The target is a hemerythrin HHE cation binding domain-containing protein from Actinocorallia.

Target sequence: MTSEIRPPAVRPRTAGQPEADLTTFAIIHRAMRGEARRLAALTAEQGDLPFPAEREAALQRHLDHLLHEIHSHHAREDAIVWPVLVASAGAAIDLGPLTEDHAAIDPCLDRIRATRGVARATALADLRDLLDEHITEEEASVFPVLRRYVSKDDWDRCEKEIAKGPFGQMKWVVPLIAAYSTPPELAHLLKEAGPVMRLILRLTRPSFTRLSRAVYGA

Starting nanobody, numbered sequentially along the chain: EVQLVESGGGLVQAGGSLRLSCAASGFTYEVLGIDWYRQAPGKQRVVVASILNDGDTDYSNSVKGRFTISRDNAKNTVYLQMNSLKPEDTAVYYCAAYEYDSEGYTVTDYWGQGTQVTVSS

In silico complex, binder last:
Amino acid sequence: MTSEIRPPAVRPRTAGQPEADLTTFAIIHRAMRGEARRLAALTAEQGDLPFPAEREAALQRHLDHLLHEIHSHHAREDAIVWPVLVASAGAAIDLGPLTEDHAAIDPCLDRIRATRGVARATALADLRDLLDEHITEEEASVFPVLRRYVSKDDWDRCEKEIAKGPFGQMKWVVPLIAAYSTPPELAHLLKEAGPVMRLILRLTRPSFTRLSRAVYGA
Amino acid sequence: EVQLVESGGGLVQAGGSLRLSCAASGFTYEVLGIDWYRQAPGKQRVVVASILNDGDTDYSNSVKGRFTISRDNAKNTVYLQMNSLKPEDTAVYYCAAYEYDSEGYTVTDYWGQGTQVTVSS
């Protein structure tokens, strides 16, 4: 959901300003890679055998959230994060190759939605490999530039814009972030995010846990 | 102008049942869900049951299997059916609602005044 979303006004970070806190960014990357890996393995093991109907329904709900989040993640990078990087770092970064990677991911998401059985398993394995390569390159090239050129205050405003959205997707994303956080990371996120995030996590974690168990078995 | 009104509390013998109601109105933004909390004498207020706007429910371990939360959207009312009541369930019960403004990324909580439930042995 990127239409009419605008990046915040930013200035290059100066030596006295704290660096961008990339904890959430790293965790959502870890979660997308982790879920793609788990789903690729699950569907490969099943092959052409159908899942029981209730499990297939849970899998489709989980996939709908994951595929939406992957698309939204790179769309918000293009619409919010990349412009902030350009405004803060200028010629220090070339985002073209990463933006091209984003365009290559969408057809893979479409194939996952359109297929079942071995075809879906193959599409999920392709997604896993695309995400692994893309995220590895993005973290190597983008994260150092964010830390150097984007202040914590400016980055926090970017994250607030990125976090806007309907509760239905936040219901899945917030507990996903918690599931992929180490205990120190989660303690850090809950301290920094304040009462809104703590409430949302408390409300949503039980239903997310039930969905995940329905998909993966425990 | 948000209003949460609890009713249905009272005195009941152990093993008995009560049904609490929470009538909710006046919200401008999306309501994430409705909780029932309880506060026993000298204790912290704790959540016992939750229902989200999509109908998903959750319960504390102390009430699972005995309490059921439900919603009647036509009446904007959430219910807590409390069965097999124990003296340990004695508390003031509160409903709470959480209004979410997705544009401002803010939550406002609203609370009822509470209804007393007393379970005698």

All structures and effects here come from computational prediction, with nothing measured in a laboratory.

## Position 50

Problem: The binder's Ser50, in CDR2, only grazes target Arg202. What does Ser50 to Phe do?

Solution: Predicted binding is reduced, and the starting design remains the incumbent. The variant has no reliable modelled pose, so crowding by the ring is only a possible cause.

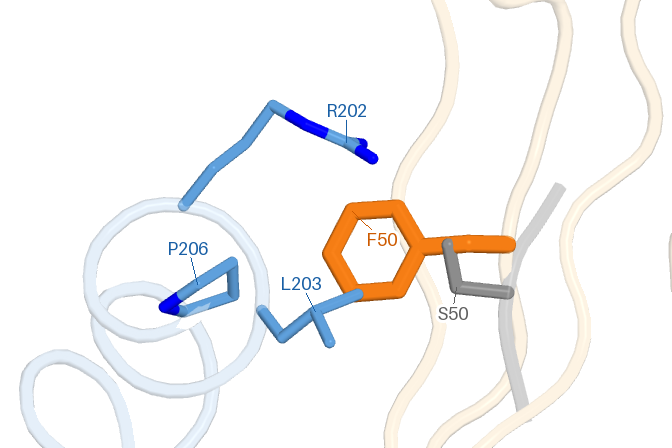
Ser50 to Phe near target Arg202, Leu203 and Pro206, with the old side chain gray, the new one orange and target residues blue. Each close-up shows one of several predicted models, with close polar atoms joined by dashes; the text counts only contacts that most of the models share.

## Positions 32 and 100

Problem: Binder Leu32, in CDR1, rests against target Phe167 and Leu203, and Tyr100, in CDR3, against target Phe167 and Met170. How do Leu32 to Gly and Tyr100 to Ser fare together?

Solution: Computed binding goes down sharply, and neither mutation is kept. No dependable complex emerges. Stripping two large side chains from a hydrophobic patch probably costs packing, though their shares cannot be separated.

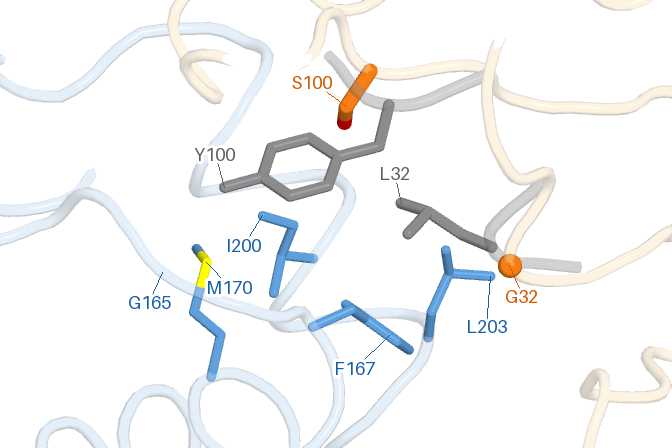
Leu32 to Gly and Tyr100 to Ser, overlaid on the earlier pose beside target Phe167, Met170 and Leu203.

## Position 102

Problem: Ser102, in the binder's CDR3, brushes target Lys164 and Gly165. What follows from Ser102 to Asp?

Solution: The predicted effect is negative, so serine stays. A nearby lysine might seem to invite an acid, but the variant's placement is uncertain and the contacts do not explain the loss.

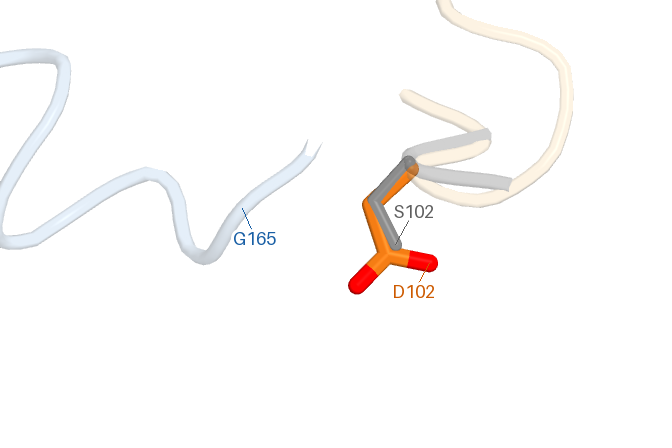
Ser102 to Asp beside target Gly165.

## Position 100

Problem: Binder Tyr100 lies against target Phe167 and Met170. How does Tyr100 to Ile compare?

Solution: This variant is a far poorer predicted binder and is dropped. It cannot be placed with confidence. Hydrophobicity alone seems insufficient here, perhaps because short, branched isoleucine lacks tyrosine's reach.

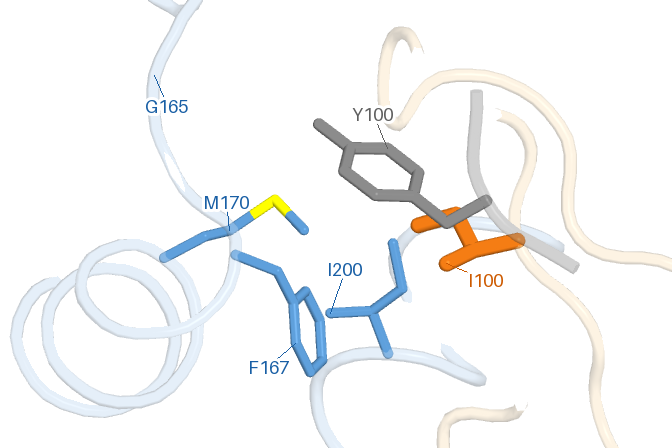
Tyr100 to Ile with target Gly165, Phe167, Met170 and Ile200.

## Position 52

Problem: Leu52, in the binder's CDR2, contacts target Lys171 and Leu203. What happens with Leu52 to Asp?

Solution: The mutation is expected to hurt, and leucine is retained. Aspartate only skims target Leu203 and Ser207. The binder gains contacts with target Phe167 and Arg202 but loses those from its Thr57 and Asp58 to target Pro206 and Arg210. A carboxylate probably substitutes poorly for nonpolar packing.

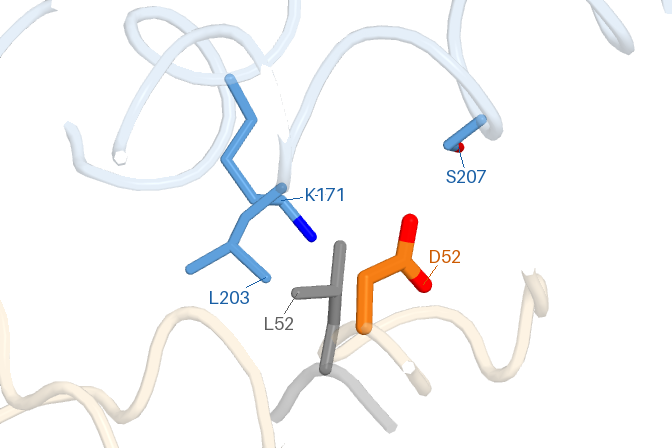
Leu52 to Asp among target Lys171, Leu203 and Ser207.

## Position 33

Problem: Gly33, in the binder's CDR1, has no lasting contact with the target. What does Gly33 to Ala do?

Solution: Predicted binding is greatly improved, and this variant becomes the incumbent. The new methyl group meets target Leu203, while binder Leu52 gains packing with target Phe167 and binder Asp54 with target Lys171. Alanine probably fills a small gap and may also steady the backbone.

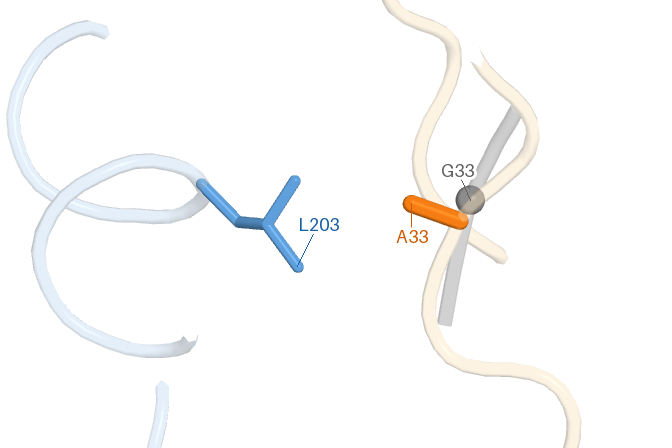
Gly33 to Ala next to target Leu203.

## Position 32

Problem: With Ala33 in place, binder Leu32 still touches target Phe167 and Leu203. How does Leu32 to Trp fare?

Solution: Computed binding goes down steeply, so the incumbent stands. Tryptophan reaches target Phe167, Met170 and Ile200, but binder Tyr100 loses target Met170, and binder Glu103 loses its salt bridge to target Lys164. The bulky ring may displace CDR3.

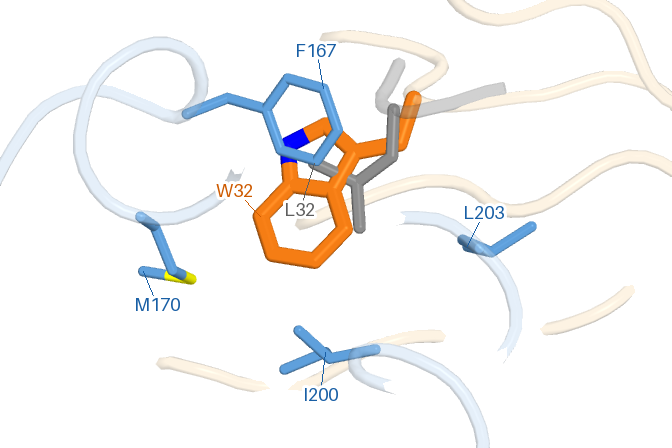
Leu32 to Trp with target Phe167, Met170, Ile200 and Leu203.

## Positions 100 and 106

Problem: In the incumbent's CDR3, Tyr100 sits against target Met170 and Thr106 grazes target Val196. What comes of combining Tyr100 to Arg with Thr106 to Asn?

Solution: The pair makes a better predicted binder, and both mutations carry forward. Arg100 hydrogen-bonds to the backbone of target Gly165, while Asn106 has no steady partner. Binder Tyr105 gains hydrogen bonds to target Glu161 and Lys164, although binder Leu32 loses target Leu203 and binder Glu103 loses its salt bridge. CDR3 may settle more favorably, but neither mutation can take sole credit.

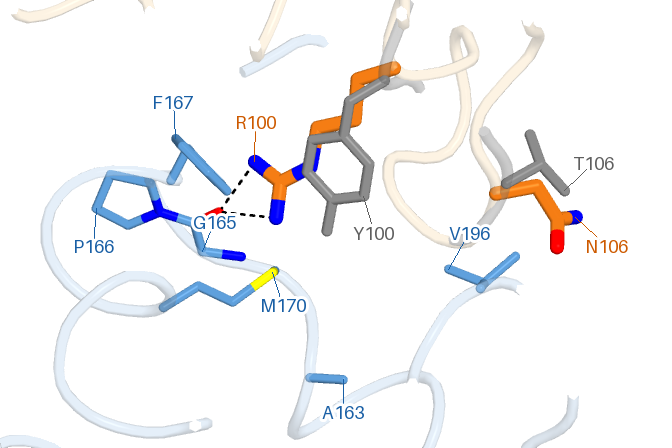
Tyr100 to Arg and Thr106 to Asn near target Gly165, Phe167, Met170 and Val196.

## Position 54

Problem: Asp54, in the binder's CDR2, forms a salt bridge with target Lys171. What is the effect of Asp54 to Glu?

Solution: The predicted effect is strongly negative, and aspartate stays. Glutamate keeps the bridge and binder Ser50 gains a hydrogen bond to target Arg202, but binder Leu52 loses target Lys171 and binder Tyr105 loses its hydrogen bonds. Accommodating the extra methylene may shift the interface.

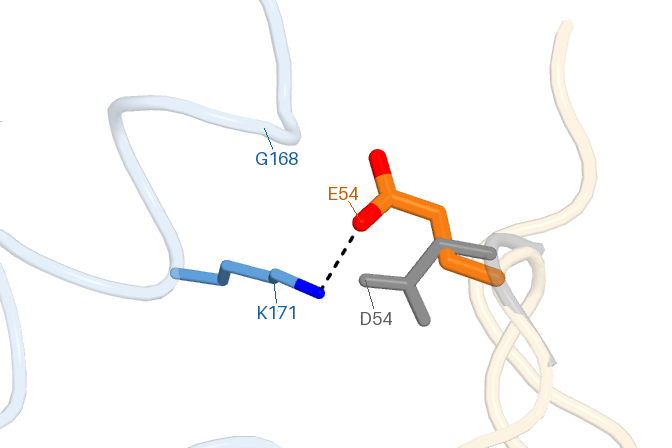
Asp54 to Glu beside target Gly168 and Lys171.

## Position 32 revisited

Problem: Binder Leu32 now leans only on target Phe167. What does Leu32 to Ile change?

Solution: Computed binding goes up, making this the incumbent. Isoleucine keeps the same partner, while binder Arg100 gains target Met170 and binder Tyr105 gains target Ala163. Tyr105 gives up its hydrogen bonds, and binder Leu52 leaves target Phe167. Different branching at the same size may help neighboring side chains pack.

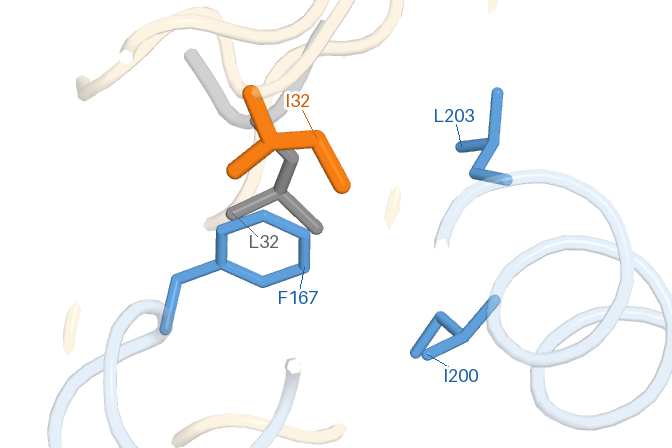
Leu32 to Ile with target Phe167, Ile200 and Leu203.

## Positions 32 and 35

Problem: In the binder's CDR1, Ile32 touches target Phe167 and Asp35 forms a salt bridge with target Arg202. How do Ile32 to Val and Asp35 to Gln perform together?

Solution: Predicted binding is greatly reduced, and both are discarded. The model finds no trustworthy pose. Glutamine removes a charge and valine trims a hydrophobic side chain, so either or both could be responsible.

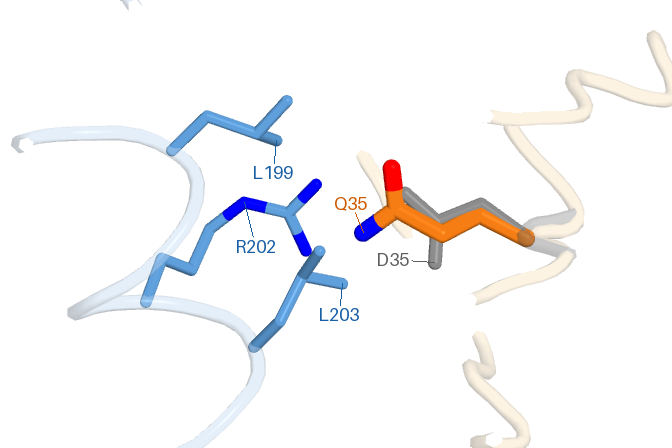
Asp35 to Gln, overlaid on the earlier pose near target Leu199, Arg202 and Leu203.

## Position 100 revisited

Problem: Binder Arg100 hydrogen-bonds to the backbone of target Gly165 and lies along target Phe167 and Met170. What happens with Arg100 to Tyr?

Solution: Predicted binding is essentially unchanged, and the incumbent keeps arginine. Tyrosine makes the same contacts, and binder Glu103 adds a backbone hydrogen bond with target Lys164. Reach and a hydrogen-bond donor seem to matter more here than charge.

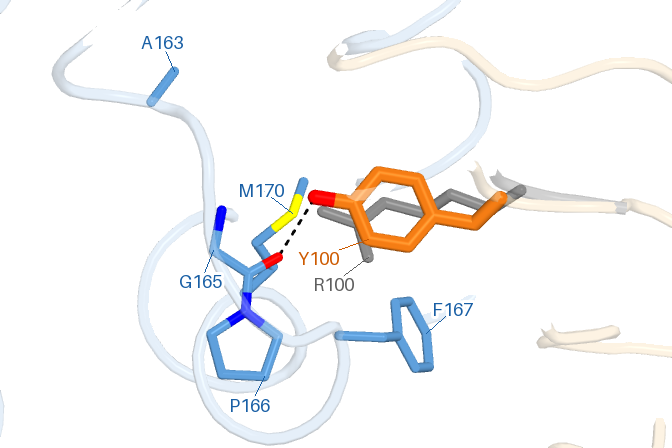
Arg100 to Tyr beside target Gly165, Phe167 and Met170.

## Position 52 revisited

Problem: Binder Leu52 sits against target Lys171 and Leu203. How does Leu52 to Phe compare?

Solution: The mutation is expected to hurt badly and is not kept. No convincing arrangement is predicted. Since aspartate also fares worse here, the site probably favors a nonpolar side chain of about leucine's size.

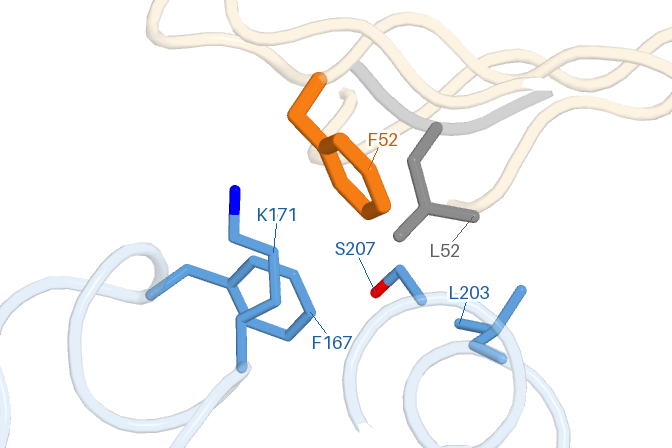
Leu52 to Phe among target Phe167, Lys171, Leu203 and Ser207.

## Position 58

Problem: Asp58, in the binder's CDR2, touches target Pro206 and forms a salt bridge with target Arg210. What does Asp58 to Leu do?

Solution: The result is a much poorer predicted binder, so aspartate remains. Leucine contacts target Leu203 and Pro206, and binder Asp56 takes up a bridge to target Arg210. However, binder Thr57 loses its backbone hydrogen bond to that arginine, and binder Asp56 and Tyr98 lose some packing. The added hydrophobic contact apparently cannot replace the polar network.

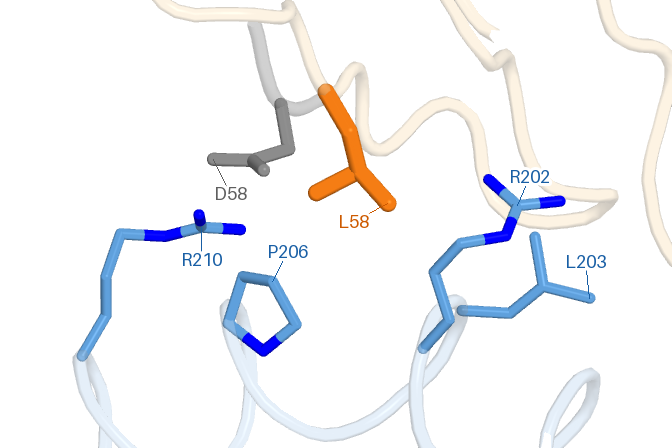
Asp58 to Leu with target Arg202, Leu203, Pro206 and Arg210.

## Position 56

Problem: Binder Asp56, also in CDR2, pairs with target Lys171 and rests on target Ser207. What follows from Asp56 to Thr?

Solution: Computed binding goes down by a wide margin, leaving the incumbent in place. Threonine still touches the serine but cannot form the salt bridge, and binder Tyr105 loses target Ala163. The negative charge is probably what matters.

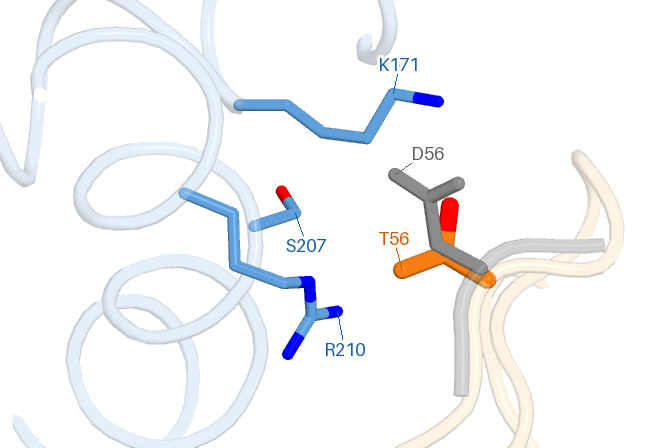
Asp56 to Thr near target Lys171, Ser207 and Arg210.

## Position 107

Problem: Val107, in the binder's CDR3, contacts target Val196. How does Val107 to Trp fare?

Solution: The predicted effect is large and negative, so valine stays. Tryptophan spreads across target Phe167, Val196, Leu199, Ile200 and Leu203, yet binder Asp58 loses its bridge to target Arg210 and binder Tyr105 loses target Ala163. The ring may wedge the binder out of position.

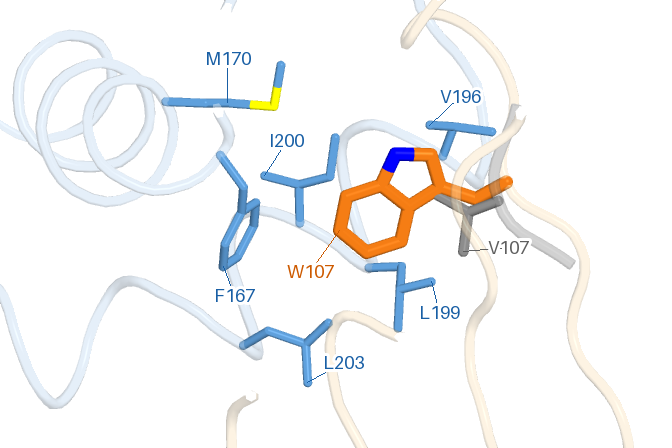
Val107 to Trp with target Phe167, Val196, Leu199, Ile200 and Leu203.

## Positions 52 and 54

Problem: Binder Leu52 touches target Lys171 and Leu203, and binder Asp54 forms a salt bridge with the same lysine. What do Leu52 to Asp and Asp54 to Ile do together?

Solution: Predicted binding is severely reduced, and the variant is set aside. Its pose is unresolved. Net charge is preserved, which suggests that the placement of the acidic and nonpolar groups matters.

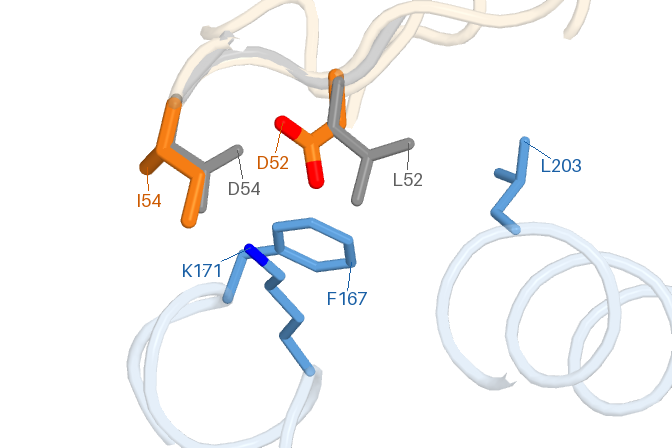
Leu52 to Asp and Asp54 to Ile, overlaid on the earlier pose beside target Phe167, Lys171 and Leu203.

## Position 105

Problem: Tyr105, in the binder's CDR3, lies against target Lys160, Ala163 and Met197. What is the effect of Tyr105 to Thr?

Solution: Computed binding stays about level, and the incumbent is retained. Threonine merely brushes target Val196, and binder Val47 loses contact with target Arg202. The tyrosine's packing apparently contributes little.

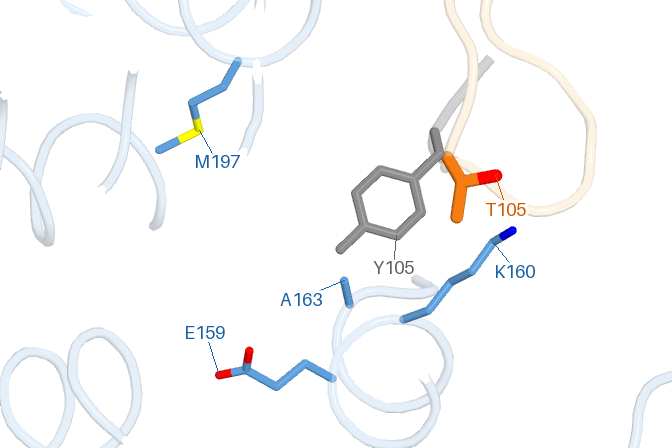
Tyr105 to Thr near target Glu159, Lys160, Ala163 and Met197.

## What the predictions favor

The best design carries Leu32 to Ile, Gly33 to Ala, Tyr100 to Arg and Thr106 to Asn. It is a far better predicted binder than the start, with a confidently modelled interface.

Final sequence: EVQLVESGGGLVQAGGSLRLSCAASGFTYEVIAIDWYRQAPGKQRVVVASILNDGDTDYSNSVKGRFTISRDNAKNTVYLQMNSLKPEDTAVYYCAAYERDSEGYNVTDYWGQGTQVTVSS

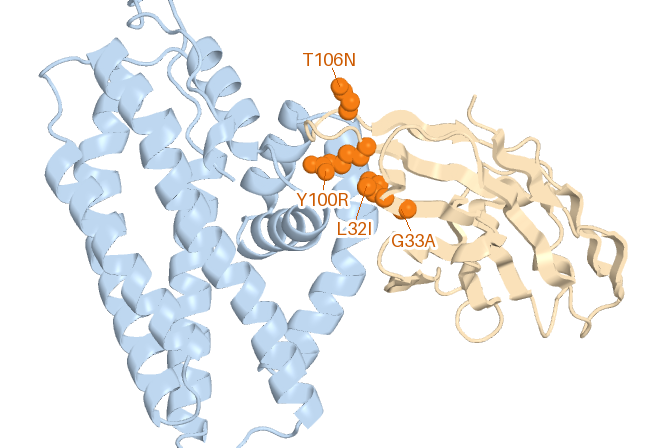
The final complex, with the target pale blue, the binder pale orange and side chains that differ from the start as orange spheres.

The predictions favor closely fitted nonpolar side chains around target Phe167, Val196 and Leu203: binder Ile32, Ala33, Leu52 and Val107, alongside Tyr98. Binder position 100 suits arginine or tyrosine, which can both pack and reach the backbone of target Gly165. Binder position 105 tolerates threonine as well as tyrosine.

Around this core, the predictions favor acids facing the target's basic residues: binder Asp54 and Asp56 at target Lys171, and binder Asp58 at target Arg210. Binder Asp35 and framework Tyr37 engage target Arg202, though neither is tested alone.

The changes expected to hurt are large aromatics at binder positions 32, 50, 52 and 107, aspartate at 52 or 102, a short side chain at 100, a longer acid at 54, and loss of charge at 56 or 58.